# A nanobody against a helical face of a Moritella DUF3630 protein

A binder at this site has to cover exposed nonpolar side chains while accommodating the charged and polar groups around them. The target, a DUF3630 family protein from Moritella, presents M12, F13, I14 and I16 on one helix and L83, M86 and A87 on another. E10, S17 and a loop bearing R18 and D20 lie alongside.

Target sequence: MNTVESVINEIMFIAISRPDAIDITVEYSGVSDSLSVKVMPRGFDYINTTTESYEAAILYRTDVWLNEPGPMQTALEAKSKILELMATSVNVGVAA

Starting nanobody (119 residues): QVQLVESGGGLVQAGGSLRLSCAASGYTDGIYAMGWYRQAPGKERELVAGINVSDGRTYYADSVKGRFTISRDNAKNTVYLQMNSLKPEDTAVYYCAALANIDGFEIYWGQGTQVTVSS

Structure prediction before any mutation:
Amino acid sequence: MNTVESVINEIMFIAISRPDAIDITVEYSGVSDSLSVKVMPRGFDYINTTTESYEAAILYRTDVWLNEPGPMQTALEAKSKILELMATSVNVGVAA
Amino acid sequence: QVQLVESGGGLVQAGGSLRLSCAASGYTDGIYAMGWYRQAPGKERELVAGINVSDGRTYYADSVKGRFTISRDNAKNTVYLQMNSLKPEDTAVYYCAALANIDGFEIYWGQGTQVTVSS
Repeated sequence: MNTVESVINEIMFIAISRPDAIDITVEYSGVSDSLSVKVMPRGFDYINTTTESYEAAILYRTDVWLNEPGPMQTALEAKSKILELMATSVNVGVAA
Repeated sequence: QVQLVESGGGLVQAGGSLRLSCAASGYTDGIYAMGWYRQAPGKERELVAGINVSDGRTYYADSVKGRFTISRDNAKNTVYLQMNSLKPEDTAVYYCAALANIDGFEIYWGQGTQVTVSS
């Protein structure tokens, strides 16, 4: 039941929800057999940024290497972190 | 506390069409996304299509792009999957899914509906 691919599919489904505070990017590469997950603040200005400013703005980034040891742990951590970031943005709005 | 009920599955010949429905009930105010997964015998469950409840943005797996269309009826908390140009490879149990924040964010699943495409 809990395979790396199933966790990846859950992450994709969560990304569809498009939470108000963050942008979730998920990209699969068949060449490297890897999944790239990156979370940015919603509204980040990609046009007027530097590489340094862009890298400093990343809220979460990981690569899940499917052909290496440990991809399940990395995928589960990614799912957990994404859900945490989503909950934080909802709770901040409610607590205000 | 979210209940998802699928309908519309069945047997169809290759090239044919089916329309699946999924009605959400219970605590539906917390639903952020709805979608369809499928699981063929001996394979993992895979995401087929999804729709953002608030803005209607959609997602499709590459294997179904151009053939399947997801849509929703906002008033009924119901999503649909229109499946056209069906292939034997589309044979699977199709599951409705919802991402909801009731007591934390979780994915909720329906019981599934069988789609069989004969050649």

Numbering runs sequentially along each chain, not by an antibody scheme. Every structure and binding effect here, however plausible, is a prediction and not a measurement. Each variant is compared with its parent, the best design so far, and all mutations are in the binder.

## The helical face around F13

The first variant is A33D+F105L. A33 in CDR1 lies against the target's F13 and S17, while F105 in CDR3 covers L83, M86, A87 and V90. Predicted binding strength seems lower than for the parent, and no reliable pose emerges. Burying a carboxylate beside F13 could be costly, as could shrinking the ring that covers four target residues.

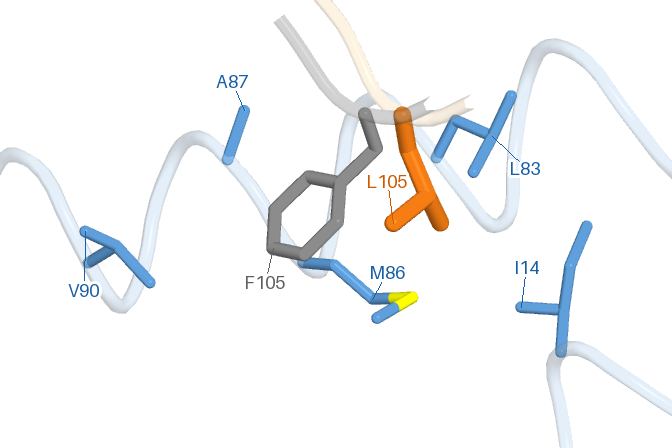
F105L is shown near target L83, M86, A87 and V90, with the old side chain gray, the new one orange and target residues blue. These views use one predicted model apiece and draw its polar contacts as dashes; some don't hold up in repeat predictions, and the text doesn't count them.

In N52P+L99N, the CDR2 residue N52 starts out hydrogen-bonded to the target backbone at I16 and S17, and L99 in CDR3 rests on F13 and I14. Following these mutations, the binder is predicted to bind more weakly. Its placement is uncertain, but proline cannot donate hydrogen bonds, and asparagine is probably a poor partner for two hydrocarbon side chains.

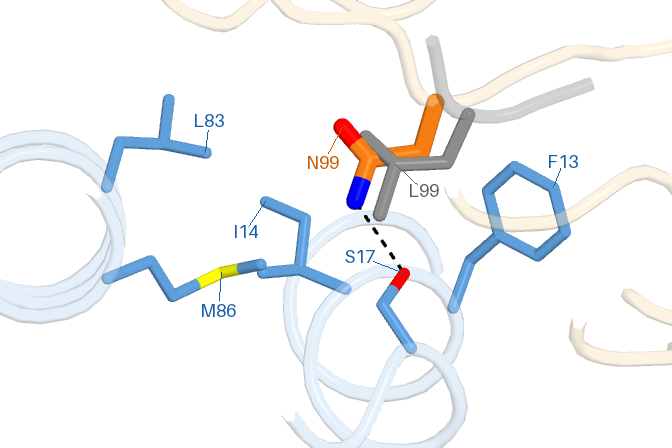
L99N is shown with target F13, I14 and S17.

Y59F+I107R alters a CDR2 tyrosine that lies on the target's M12 and I16, and a CDR3 isoleucine that meets E10 and F13. With this pair, predicted binding goes down, and the model finds no convincing arrangement. Arginine might pair with E10, but it would also bring charge beside F13. The effect of losing the tyrosine hydroxyl cannot be separated out.

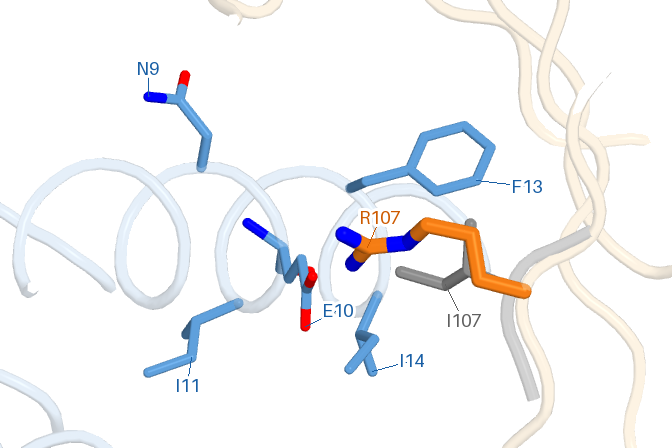
I107R is shown with target E10, F13 and I14.

G35V adds a side chain to a CDR1 position that only grazes the target's F13. According to the prediction, this variant binds worse than the parent. No dependable pose is available, but the glycine may matter because it leaves room for the target's ring.

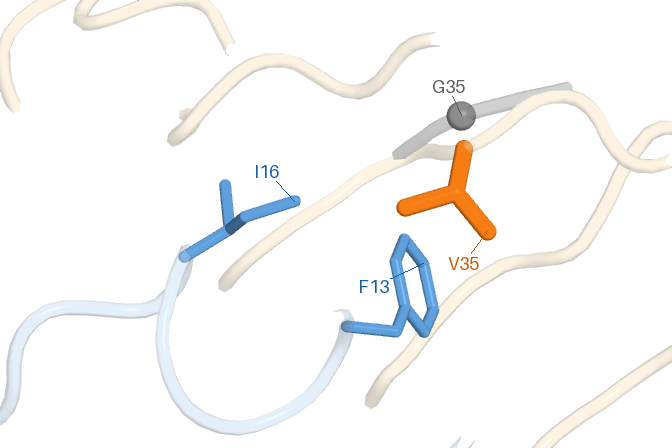
G35V is shown with target F13 and I16.

## CDR2 and its neighbours along I16 and S17

N52S+Y59W changes the asparagine that bonds to the target's I16 and S17 backbone, together with the tyrosine over M12 and I16. The computed verdict is improved binding, and this variant becomes the parent. S52 keeps the backbone bond to S17 and nestles against that residue, while W59 still covers M12 and I16. Elsewhere, L99 loses touch with F13. A compact donor and a broader ring may fit this helix more closely, although neither can be credited alone.

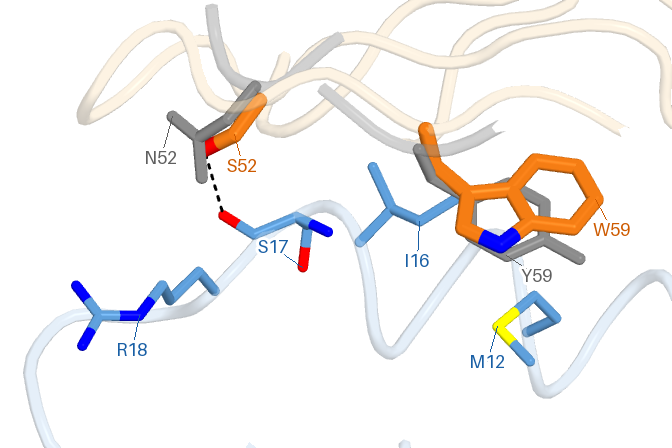
N52S and Y59W are shown with target M12, I16, S17 and R18.

G50N+R57L involves two CDR2 residues: G50, which brushes the target's I16, and R57, which lies against the like-charged R18. Modelling suggests far poorer binding, with no trustworthy pose. Leucine should remove the repulsion, so crowding by N50 is one plausible explanation, though leucine itself may also fit badly.

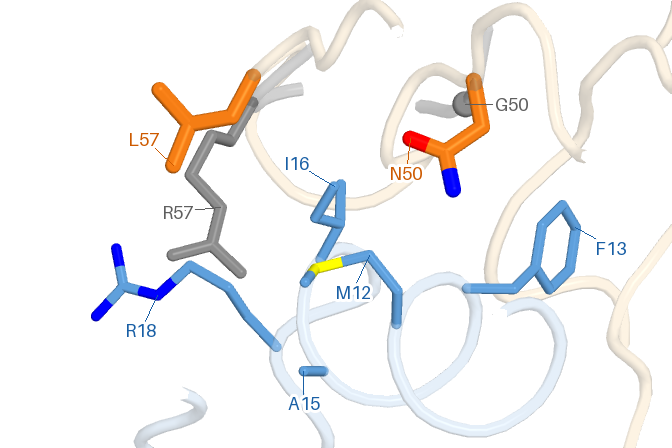
G50N and R57L are shown with target F13, I16 and R18.

W59Y+F105Y restores tyrosine in place of the tryptophan on the target's M12 and I16, and adds a hydroxyl to the ring on L83, M86, A87 and V90. Computed binding strength seems lower than the parent's, and the complex has no well-defined geometry. The smaller ring at 59 may cover less surface, and the hydroxyl at 105 may lack a partner in its nonpolar surroundings.

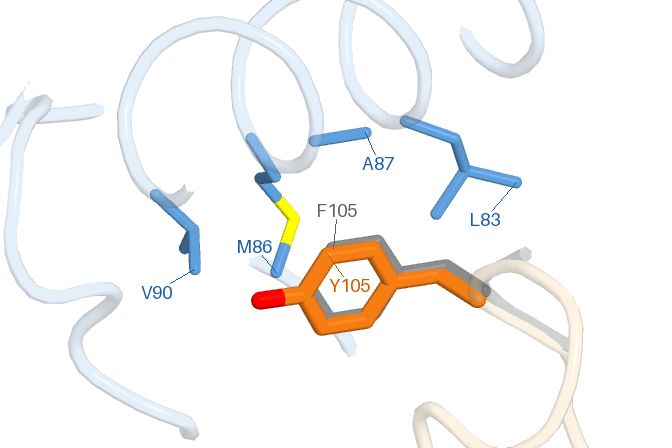
F105Y is shown with target L83, M86, A87 and V90.

A33W+S52D replaces two small residues, the alanine against the target's F13 and S17 and the serine bonded to the S17 backbone. After these substitutions, the nanobody is expected to bind more weakly. It adopts a different pose, with W33 on L83 and A87, and D52 just reaching K79, S80 and L83. The original fit probably cannot accommodate the indole, the carboxylate or both.

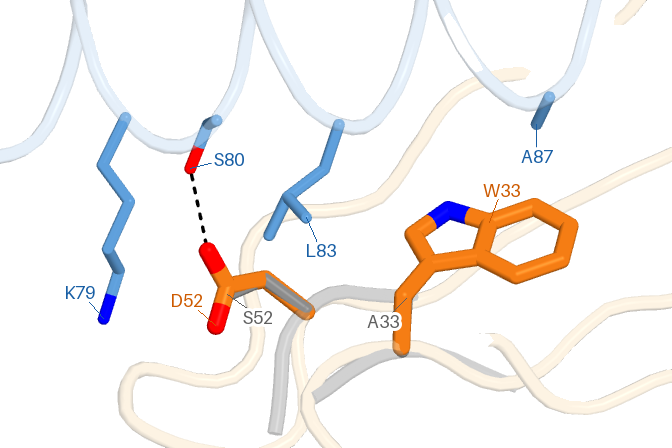
A33W and S52D are shown with target K79, S80, L83 and A87.

Y32A+D55M removes a CDR1 ring that touches the target's V90 and a CDR2 carboxylate that forms a salt bridge with R18. Making both changes lowers predicted binding. A32 only skims S17, and M55 finds no lasting contact. L99 regains F13, but the backbone hydrogen bonds of L47 with N9 and of S52 with S17 disappear. Losing contacts at two edges may loosen the whole interface.

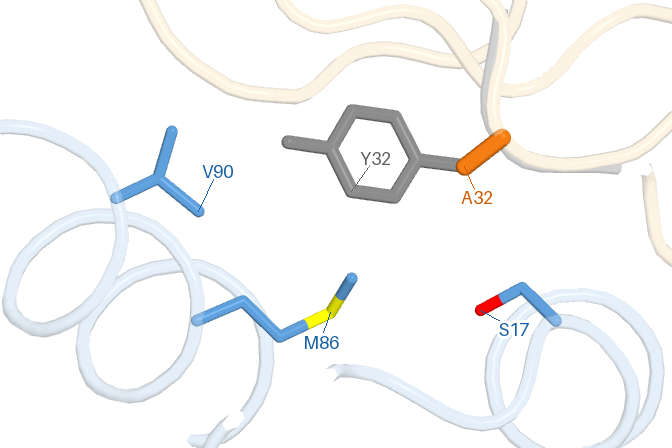
Y32A is shown with target S17, M86 and V90.

G35Y+S52I enlarges both the glycine at the edge of the target's F13 and the serine bonded to S17. The prediction has this variant binding far worse than the parent, without a credible pose. Tyrosine plausibly crowds F13, as valine may have done, while isoleucine offers no side-chain hydrogen bond to the target backbone.

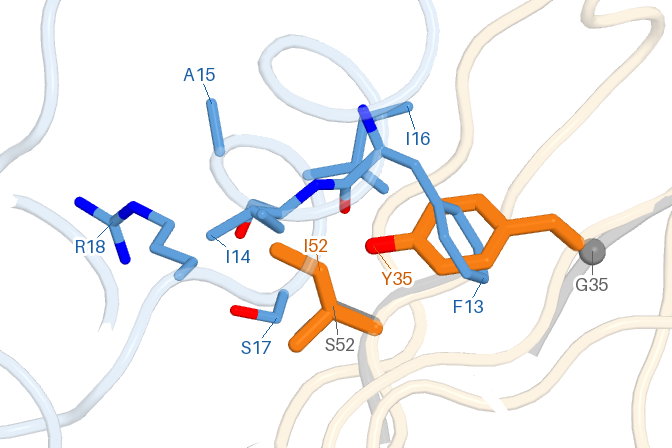
G35Y and S52I are shown with target F13, I16 and S17.

S52T+R57K makes conservative changes to the serine at the target's S17 and the arginine against R18. The modelled verdict is reduced binding. T52 touches S17 and R18 but lacks the backbone hydrogen bond. K57 keeps the like charge near R18 without packing against it, and W59 loses M12. Even one added methyl group may disturb the geometry at 52, although the lysine could equally be responsible.

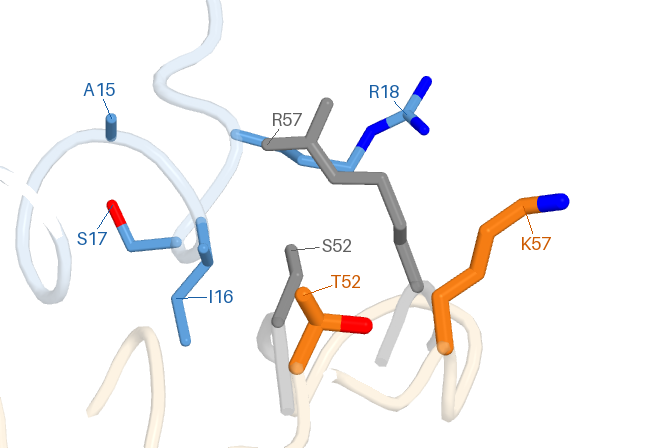
S52T and R57K are shown with target I16, S17 and R18.

G35E+I107V acts on both sides of the target's F13, changing the glycine that borders it and the isoleucine that spans it and E10. The calculation suggests far poorer binding and gives no firm placement. Glutamate would force bulk and charge into an apparently tight space, and valine may reach the target less well than isoleucine.

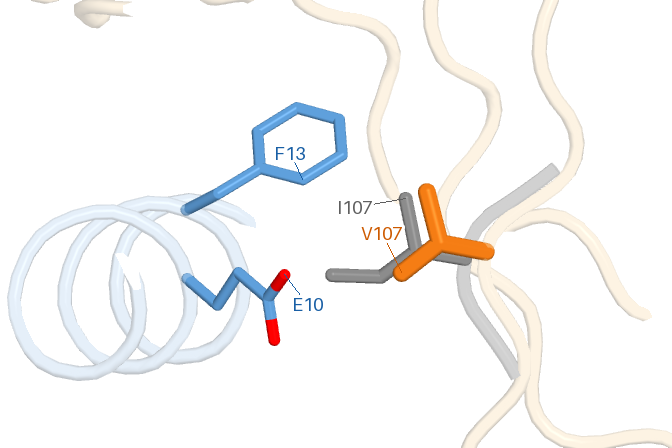
I107V is shown with target E10 and F13.

## The loop at R18 and D20

R57F replaces the binder arginine that lies against the target's R18. Predicted binding strength seems higher than for the parent, and the mutation is carried forward. F57 packs against both I16 and R18. The likely benefit is twofold: repulsion between positive charges disappears, and a flat ring suits both the isoleucine and the arginine's long side chain. Lysine keeps the charge, and leucine, tested only alongside G50N, lacks the ring.

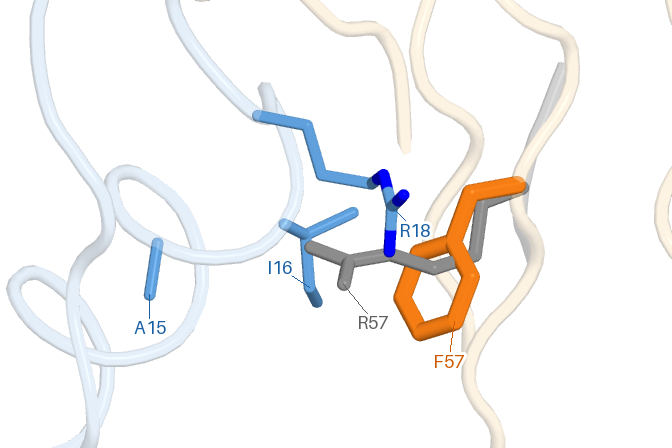
R57F is shown with target I16 and R18.

I51Y+D55Q changes a CDR2 isoleucine that scarcely reaches the target's I16 and the aspartate paired with R18. Following these mutations, the binder is predicted to hold the target more weakly. Y51 remains marginal to the interface, and Q55 touches R18 without a salt bridge. As with D55M, losing the charge pair is a likely cost, though neither variant isolates it.

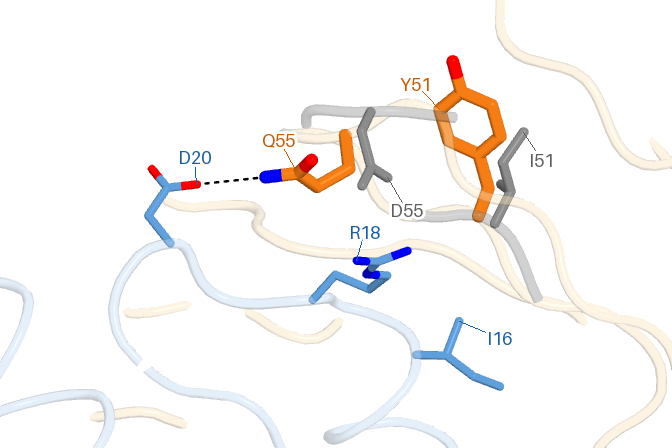
I51Y and D55Q are shown with target I16, R18 and D20.

S54R+N101F alters a CDR2 serine in faint contact with the target's S17 and R18, and a CDR3 asparagine with no persistent target contact. With these two changes, predicted binding goes up, and the variant becomes the parent. R54 lies against D20 and forms a salt bridge with it, F101 reaches V90, and D55 now also packs against R18. The interface appears to extend at two edges, and either extension could supply the gain.

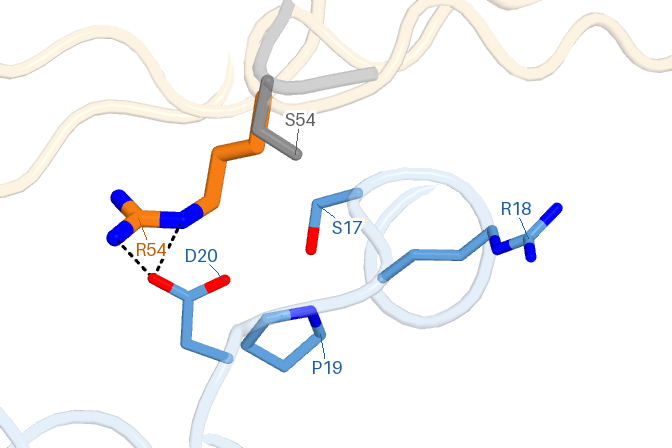
S54R is shown with target S17, R18 and D20.

S52R puts arginine in place of the serine that bonds to the target's S17 backbone. According to the prediction, this variant binds far worse than the parent. R52 presses against S17 and R18, bringing like charges together, and the hydrogen bond is gone. I107 gains I14 and W109 gains E10, but L47 loses N9 and M12, and D55 no longer packs against R18. Bulk and repulsion probably shift the binder on the helix.

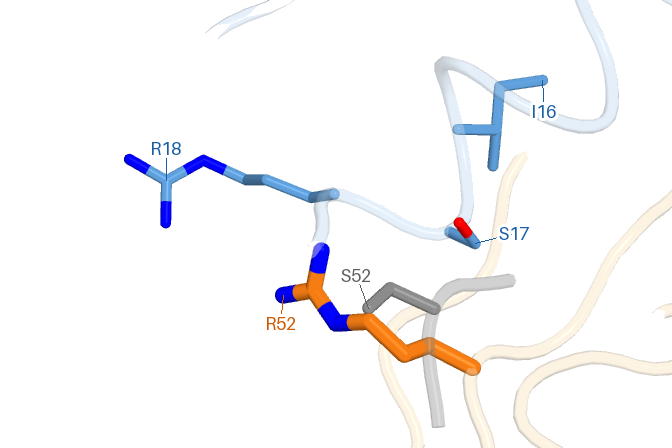
S52R is shown with target I16, S17 and R18.

## The interface as a whole

The best design carries N52S+S54R+R57F+Y59W+N101F. It is predicted to bind far better than the starting nanobody, with moderate confidence in the modelled interface.

Final sequence: QVQLVESGGGLVQAGGSLRLSCAASGYTDGIYAMGWYRQAPGKERELVAGISVRDGFTWYADSVKGRFTISRDNAKNTVYLQMNSLKPEDTAVYYCAALAFIDGFEIYWGQGTQVTVSS

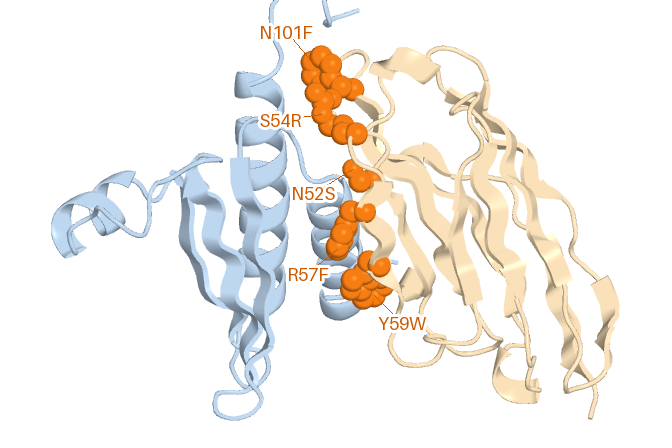
The final complex is shown with the target pale blue, the binder pale orange and side chains that differ from the start as orange spheres.

The predictions favor a nonpolar enclosure for the target's F13, formed by the binder's A33, Y37, L47, A97, L99 and I107, with glycine left at 35. Framework residues add hydrogen bonds, Y37 to the target's N9 backbone and E44 to T3. Aromatic rings suit the flanking surfaces: W59 on M12 and I16, F57 on I16 and R18, F105 on L83 through V90, and F101 on V90. Near the loop, the favored arrangement is a small hydrogen-bond donor at 52 and complementary charges, D55 for the target's R18 and R54 for its D20.

The predictions disfavor side chains at 35, bulk at 52, and positive charge at 52 or 57 beside R18. Less certainly, because these mutations come only in pairs, they also argue against enlarging A33 or G50, neutralizing D55, and placing polar groups against F13 or the patch around L83.